Mutating a nanobody against ribosomal protein bS6m

The surface this nanobody covers is formed by a helix and neighbouring beta strands, with nonpolar side chains lying among charged and polar ones. It belongs to the small ribosomal subunit protein bS6m of Jaculus jaculus. All structures and binding outcomes here are computed predictions, not measurements.

Target sequence: MPRYELALLLKAMQRPETVAALKRTVEALLDRGAIVRNLESLGERTLPYKISAHSQKHRRAGYFLVDFYAPTTMVDSILDHLSRDTDVVRPTVVKHPLTQEVKECDGIVPVPLQEKLYSTKRSKK

Starting nanobody: QVQLVESGGGLVQAGGSLRLSCAASGATSSLYGMTWFRQAPGKEREFVAAVWSDDGSTTYLPSVKGRFTISRDNAKNTVYLQMSSLKPEDTAVYYCGGGEDFTFLGPNSVDYWGQGTQVTVSS

Structure prediction before any mutation:
């Protein structure tokens, strides 16, 4: 399965509503055979221009990145689903720059010094 | 800090049932939710089920929907995975994970891991 990145812009909302929208997004990915590798919040940001979505104009959005594997045939379905979600300002999926032939392995086995040292590189706390 | 301890794994016949437990201790109020993952030899760690701390809602891997139920006992700070109609392909080490961020459904976004418990389903 190829590796993709979903750039997800959610409308500016309180945390409970934002969490609900992310839950729906992850469920939509899982329902379409996706394997989620990472889900990251980049914070709420001011958009360079107002974006119209679902009969509203948005000046600010919450930015999220989802790193996932999925069948190539399911990407359009994922985007269509997310586009219908009224809390989603814009979903964008790009193919990861790596090759499409990614062998599944236990890439969760710690690689302590190459990519991420324990908690110091995660910036969560 | 949060510590997670899984228990309840074992050997079970196909079609059987097993209940896994994940006891959480420490600063558990900081968790957004708890997740079960599983990993078979040579495979990536796979999401199985999650329960959210705020509303108790749940998310399941589609292949386990209807067979597995995740639940939480707030008095014991313990999350359970009730597994029924078990199949040989459910054989794996099951890991409990907890996250301090609402992104805890991805294995790379989990902040705390248990040590894992083996589930073996014989045919």
């Amino acid at each position: 399965m190829p590796r993709y990145e979903l750039a997800l812009l959610l409308k500016a909302m309180q945390r409970p509503e934002t969490v609900a929208a992310l839950k729906r997004t992850v469920e939509a990915l899982l329902d379409r055979g996706a394997i989620v590798r990472n889900l990251e919040s980049l914070g709420e940001r001011t958009l360079p221009y107002k974006i119209s979505a679902h009969s509203q104009k948005h000046r600010r959005a919450g930015y999220f990145l989802v790193d996932f594997y999925a069948p190539t045939t399911m990407v359009d379905s994922i985007l269509d689903h997310l586009s219908r979600d009224t809390d989603v300002v814009r979903p964008t999926v790009v193919k990861h720059p790596l090759t499409q032939e990614v062998k599944e392995c236990d890439g969760i086995v710690p690689v302590p010094l190459q990519e991420k040292l324990y908690s110091t590189k995660r910036s969560k706390k | 800090q949060v510590q997670l301890v899984e228990s309840g794994g074992g050997l079970v016949q196909a079609g059987g049932s097993l209940r896994l437990s994940c006891a959480a201790s420490g600063a558990t109020s900081s968790l957004y939710g708890m997740t079960w993952f599983r990993q078979a030899p040579g495979k990536e760690r796979e999401f199985v089920a999650a329960v959210w701390s705020d509303d108790g809602s749940t998310t399941y891997l589609p292949s386990v929907k209807g067979r597995f139920t995740i639940s939480r006992d707030n008095a014991k700070n313990t999350v359970y995975l009730q597994m029924s109609s078990l199949k040989p392909e459910d054989t794996a080490v099951y890991y409990c994970g907890g996250g301090e961020d609402f992104t805890f459904l991805g294995p790379n976004s989990v902040d705390y891991w248990g040590q894992g418990t083996q589930v073996t389903v014989s045919s």

Numbering is sequential along each chain, not by an antibody scheme, and residues are the nanobody's unless assigned to the target. Each step is compared with the parent sequence, the best design up to that point.

Step 1, T103->F, underperforms in silico. In CDR3, T103 rests against target L39 and E40. A phenyl ring may be too bulky there, but the variant cannot be placed reliably, so its contacts are unknown. Threonine stays.

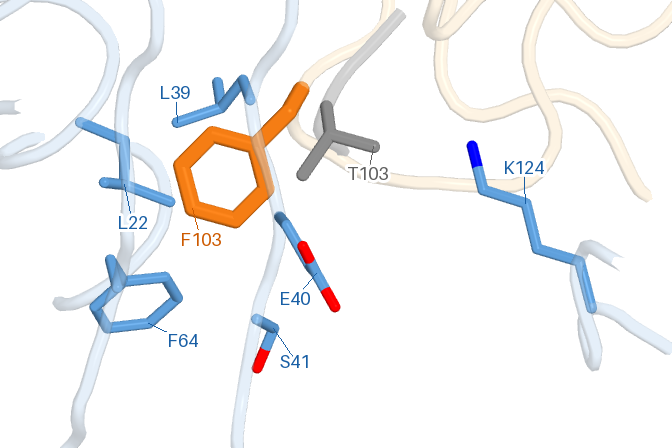
T103->F overlaid on the parent's pose near target L39, E40 and F64, with the old side chain gray, the new one orange and target residues blue. Throughout, dashed lines are the polar contacts of just the one model drawn; a bond that most other predictions lack is treated as absent in the text.

Step 2, T59->L, is predicted to bind far better. This CDR2 threonine touches E27 on the target helix, and leucine reaches target V26 as well. The longer, nonpolar side chain probably buries more of the helix's hydrophobic surface. L59 enters the parent sequence.

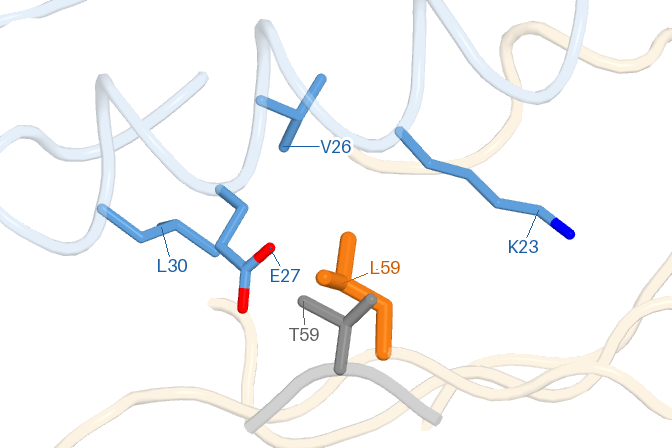
T59->L beside target K23, V26, E27 and L30.

Step 3, S57->D + L59->P, is expected to give a much weaker binder and is dropped. In the parent, CDR2's S57 hydrogen-bonds to target K23 while L59 covers target V26 and E27. The variant has no trustworthy pose. Aspartate could in principle pair with lysine, whereas proline lacks leucine's reach and may distort the backbone, but their effects cannot be separated.

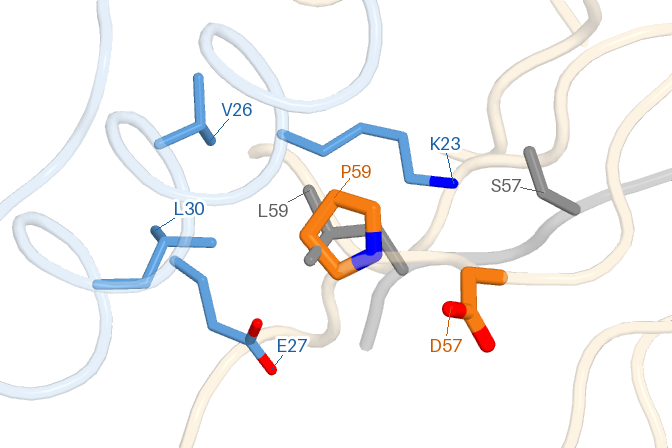
S57->D + L59->P near target K23, V26, E27 and L30.

Step 4, D54->E + F102->Y, outperforms the parent sequence in silico. In CDR3, F102 lies against target L22 and F64; tyrosine keeps these and adds target T18 and V19. Nearby, L105 gains target L39. In CDR2, D54 only grazes target R15, and E54 makes no lasting contact. The contacts point toward the tyrosine, though this step alone cannot assign credit. Both mutations are carried forward.

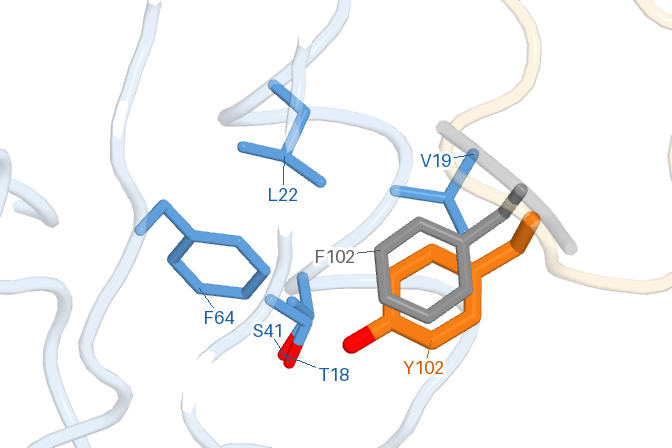
F102->Y among target T18, V19, L22, S41 and F64.

Step 5, L105->Y, is predicted to bind about as well as the parent. Either side chain at this CDR3 position meets target V26 and L39, so the ring seems to fit this nonpolar patch without finding a new partner. The parent keeps leucine.

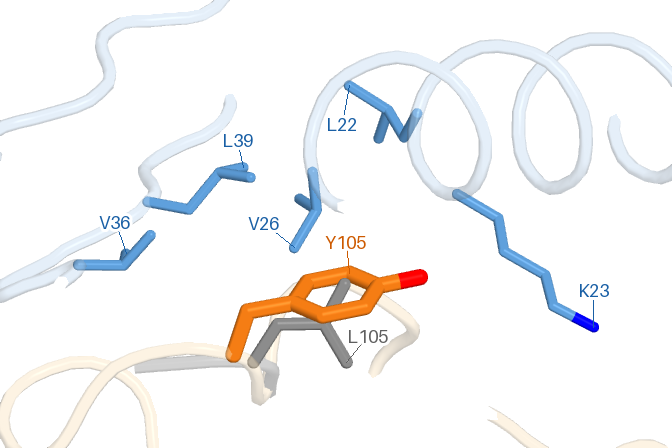
L105->Y near target L22, K23, V26 and L39.

Step 6, E100->K, makes little difference in silico and is not kept. Neither side chain at this CDR3 position steadily touches the target, which probably explains why reversing the charge is tolerated.

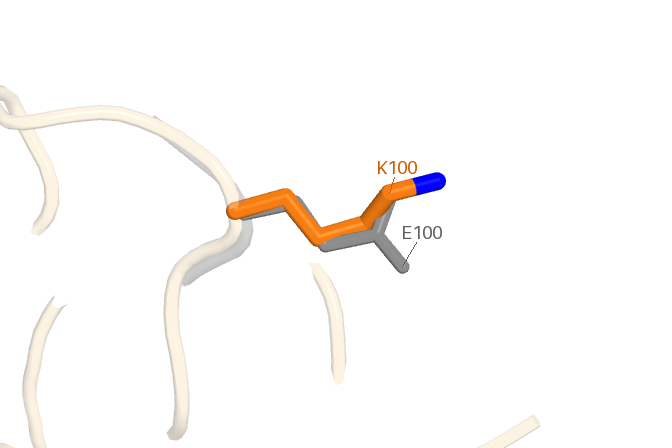
E100->K, with no target residue close enough to draw.

Step 7, S109->I, is predicted to bind far worse. In CDR3, S109 hydrogen-bonds to target N38 and the backbone of target L39. Isoleucine leans on that leucine but has no hydroxyl to make those bonds, a likely cause of the drop. Elsewhere, Y32 and Y102 gain contacts, while P62, T103 and L105 lose target D31, L39 and V26, respectively. Serine stays.

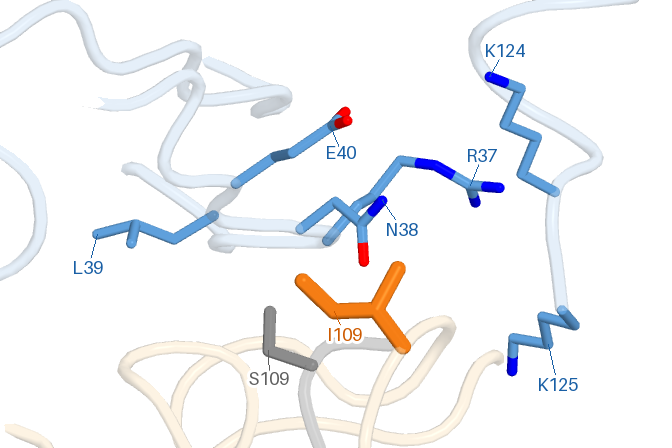
S109->I beside target R37, N38, L39 and E40.

Step 8, L59->T + G106->H, underperforms heavily in silico and is discarded. It undoes the favourable mutation of step 2 and puts a ring where CDR3's glycine skims target V36, R37 and N38. Either change could hurt, and no dependable pose emerges to show how.

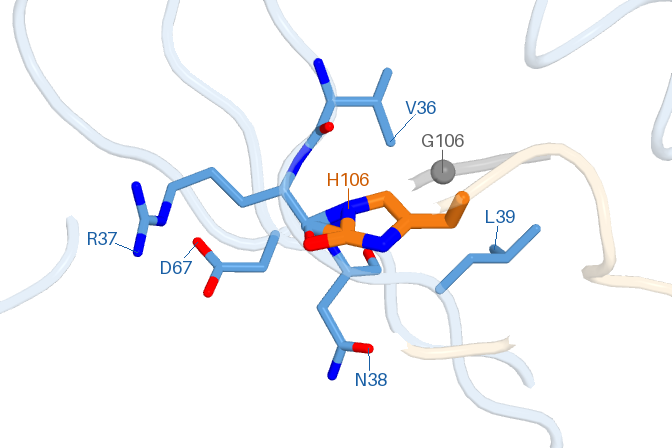
G106->H near target V36, R37, N38 and L39.

With step 9, T103->S + S109->I, a much weaker binder is expected. S103 trades threonine's packing on target L39 for hydrogen bonds to the target backbone at L39 and S41. I109 touches target N38 and E40, but the serine's bonds are again gone. So are those from Y32 to target R15 and from S57 to target K23, despite some new CDR2 packing. Whatever S103 offers, it does not rescue I109, and neither is kept.

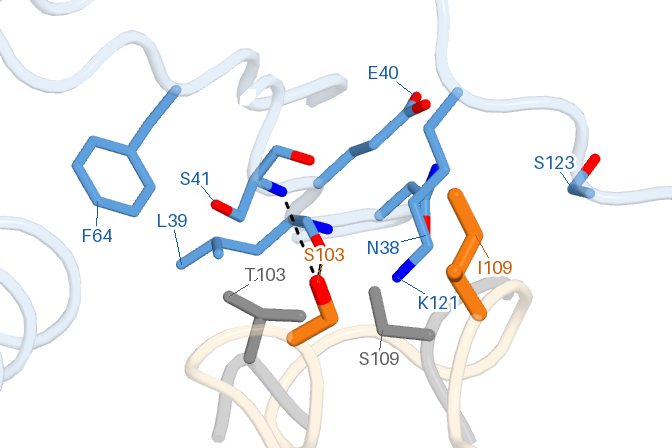
T103->S + S109->I along target N38, L39, E40 and S41.

Step 10, L59->I, is predicted to bind far worse. Isoleucine still meets target V26 and E27 and even adds target K23. However, framework K65 loses its salt bridge to target E27, and L105 leaves target L39. Branching next to the backbone, which isoleucine shares with threonine, may seat the nanobody less well on the helix. Leucine stays.

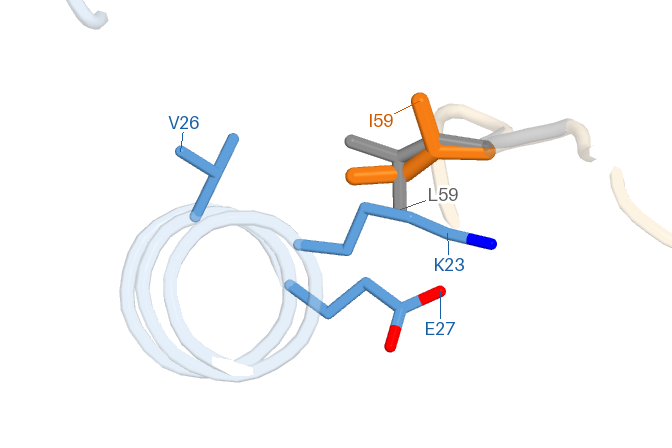
L59->I near target K23, V26 and E27, with the parent overlaid on the new pose.

Step 11, Y32->V, performs on a par with the parent in silico. In CDR1, Y32 lies against target R15 and hydrogen-bonds to it. Valine makes no stable contact, and L105 also loses target L39. The arginine interaction thus appears dispensable, a reminder that a modelled hydrogen bond need not contribute much. The parent is unchanged.

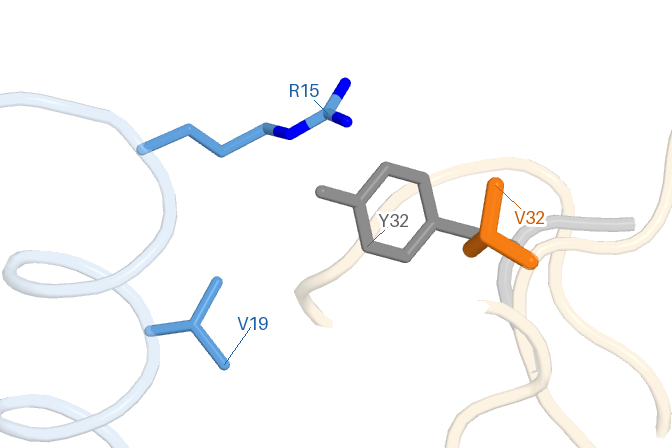
Y32->V near target R15 and V19.

Step 12, Y102->F, underperforms in silico. Phenylalanine retains target T18, V19, L22 and F64 and adds target R15, so the contacts do not explain the decline. Because E54 remains, this reversal isolates the tyrosine's contribution: its hydroxyl seems useful, though no hydrogen-bond partner is identified. Y102 stays.

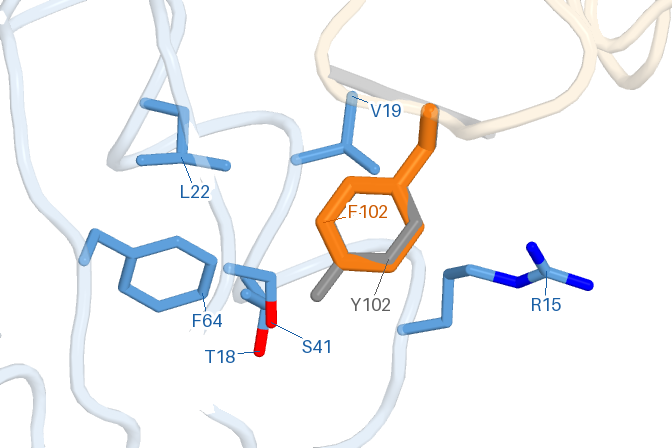
Y102->F among target R15, T18, V19, L22 and F64.

Step 13, Y32->W + T103->F, is expected to be a much weaker binder and is set aside. Tryptophan stays against target R15 without the hydrogen bond. F103 extends beyond target L39 to target L22, S41 and F64, while L105 loses target L39. The ring may crowd its CDR3 neighbours, which would agree with step 1, although W32 could share the blame.

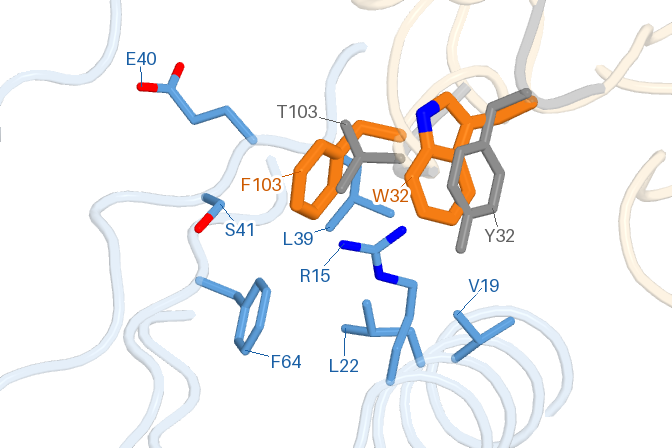
Y32->W + T103->F near target R15, L22, L39, S41 and F64.

Step 14, T103->R + G106->K, is predicted to bind far worse and is also dropped. Long, positive side chains replace small residues beside the target's V36 to L39 stretch. Crowding or repulsion from target R37 is plausible, but the variant's placement is too uncertain to tell.

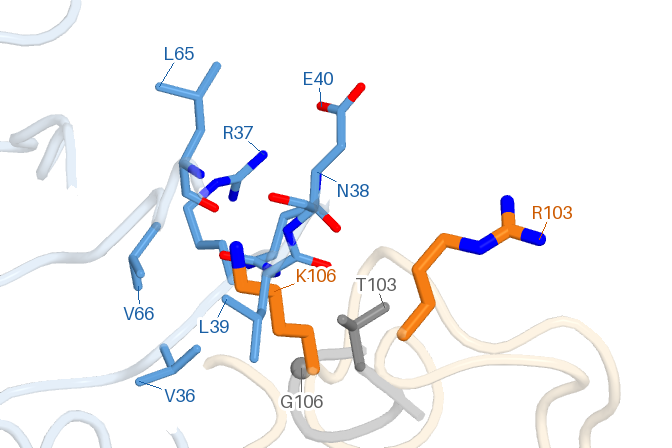
T103->R + G106->K overlaid on the parent's pose near target V36, R37, N38, L39 and E40.

Step 15, M34->V + L105->Y, outperforms the parent sequence in silico. Y105 keeps target V26 and L39 and now reaches target K23, whose long aliphatic stem can suit a ring. Position 34, in CDR1, has no steady target contact before or after. Since L105->Y alone is neutral in step 5, valine matters here, perhaps by altering the packing beneath the loops. Whether it would help without Y105 is untested. Both are carried forward.

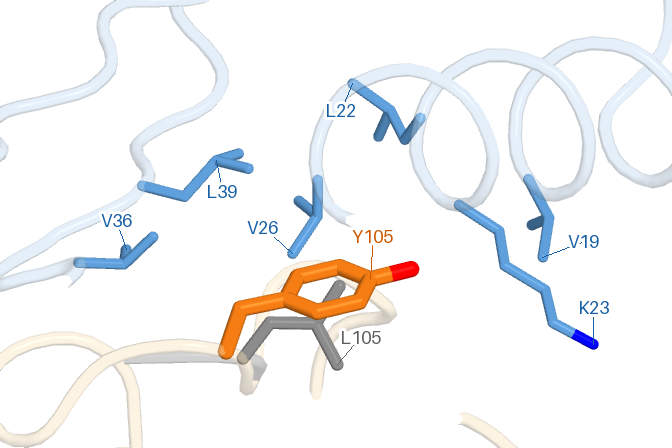
L105->Y among target V19, L22, K23, V26 and L39.

Step 16, G106->T, is predicted to bind worse. Threonine presses on target N38, which glycine only brushes. Meanwhile S109 loses its bond to the backbone of target L39, L59 loses target V26, and Y102 loses target T18. Glycine's small size or flexibility probably lets the loop lie close, and it is retained.

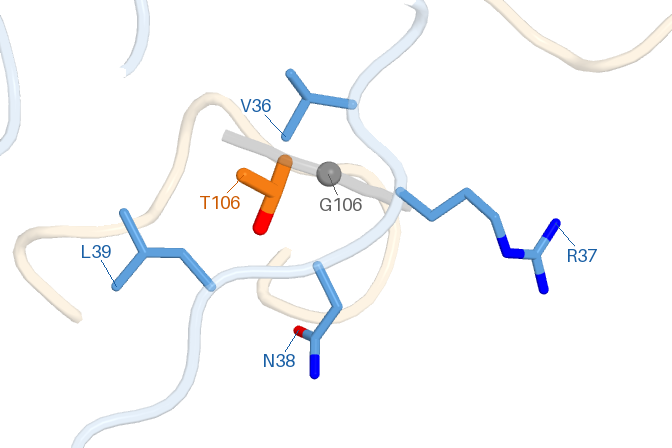
G106->T beside target V36, R37, N38 and L39.

Step 17, Y102->F + Y105->F, underperforms by a wide margin in silico. Without their hydroxyls, ring 102 loses target T18 and ring 105 exchanges target K23 for target L22. The backbone hydrogen bond between N108 and target R37 also disappears. The drop exceeds that of step 12, hinting that both hydroxyls matter, but the parents differ. Both tyrosines stay.

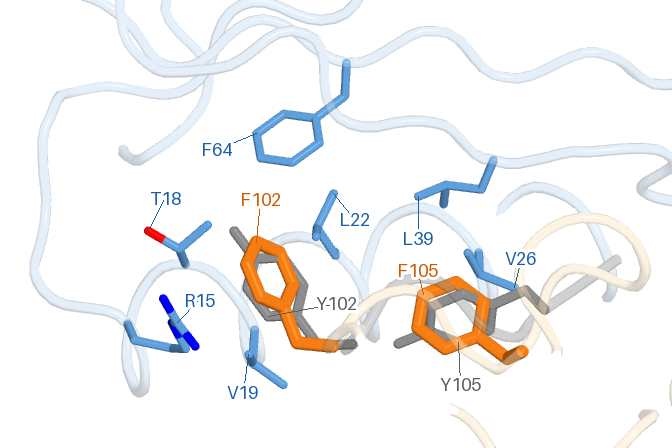
Y102->F + Y105->F near target T18, V19, L22, V26, L39 and F64.

The best design overall comes from step 15. It carries M34->V + D54->E + T59->L + F102->Y + L105->Y and is predicted to bind far better than the starting nanobody, with a confidently modelled interface.

Final sequence: QVQLVESGGGLVQAGGSLRLSCAASGATSSLYGVTWFRQAPGKEREFVAAVWSEDGSTLYLPSVKGRFTISRDNAKNTVYLQMSSLKPEDTAVYYCGGGEDYTFYGPNSVDYWGQGTQVTVSS

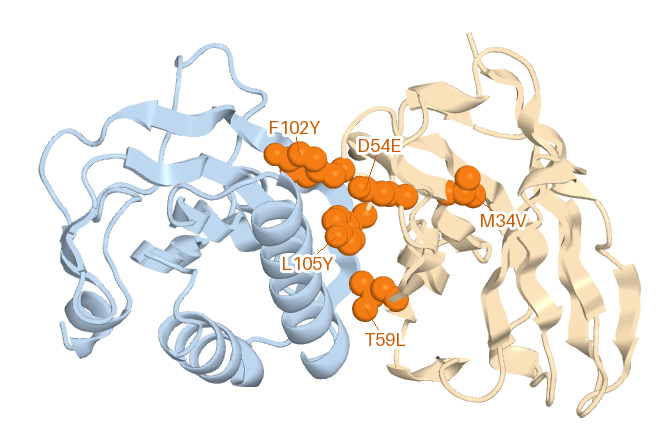
The final complex, with the target pale blue, the nanobody pale orange and the side chains that differ from the start as orange spheres.

Against this target, the predictions favour nonpolar and aromatic cover along the helix: leucine at 59 on target V26 and E27, tyrosine at 102 among target R15, T18, V19, L22 and F64, and, together with V34, tyrosine at 105 across target K23, V26 and L39. W52 and framework F47 and P62 extend that cover, while E44 and K65 form salt bridges to target R37 and E27, respectively, though none of these is tested by mutation.

Along the target strand from R37 to L39, the predictions favour a close-fitting CDR3, with a compact threonine at 103, glycine at 106, and hydrogen bonds from S109 and the backbone of N108. Positions 32 and 100 appear more forgiving. The changes to avoid are beta-branched residues at 59, added bulk at 103 or 106, and loss of the hydroxyl at 102 or 109, even when the replacement touches more of the target.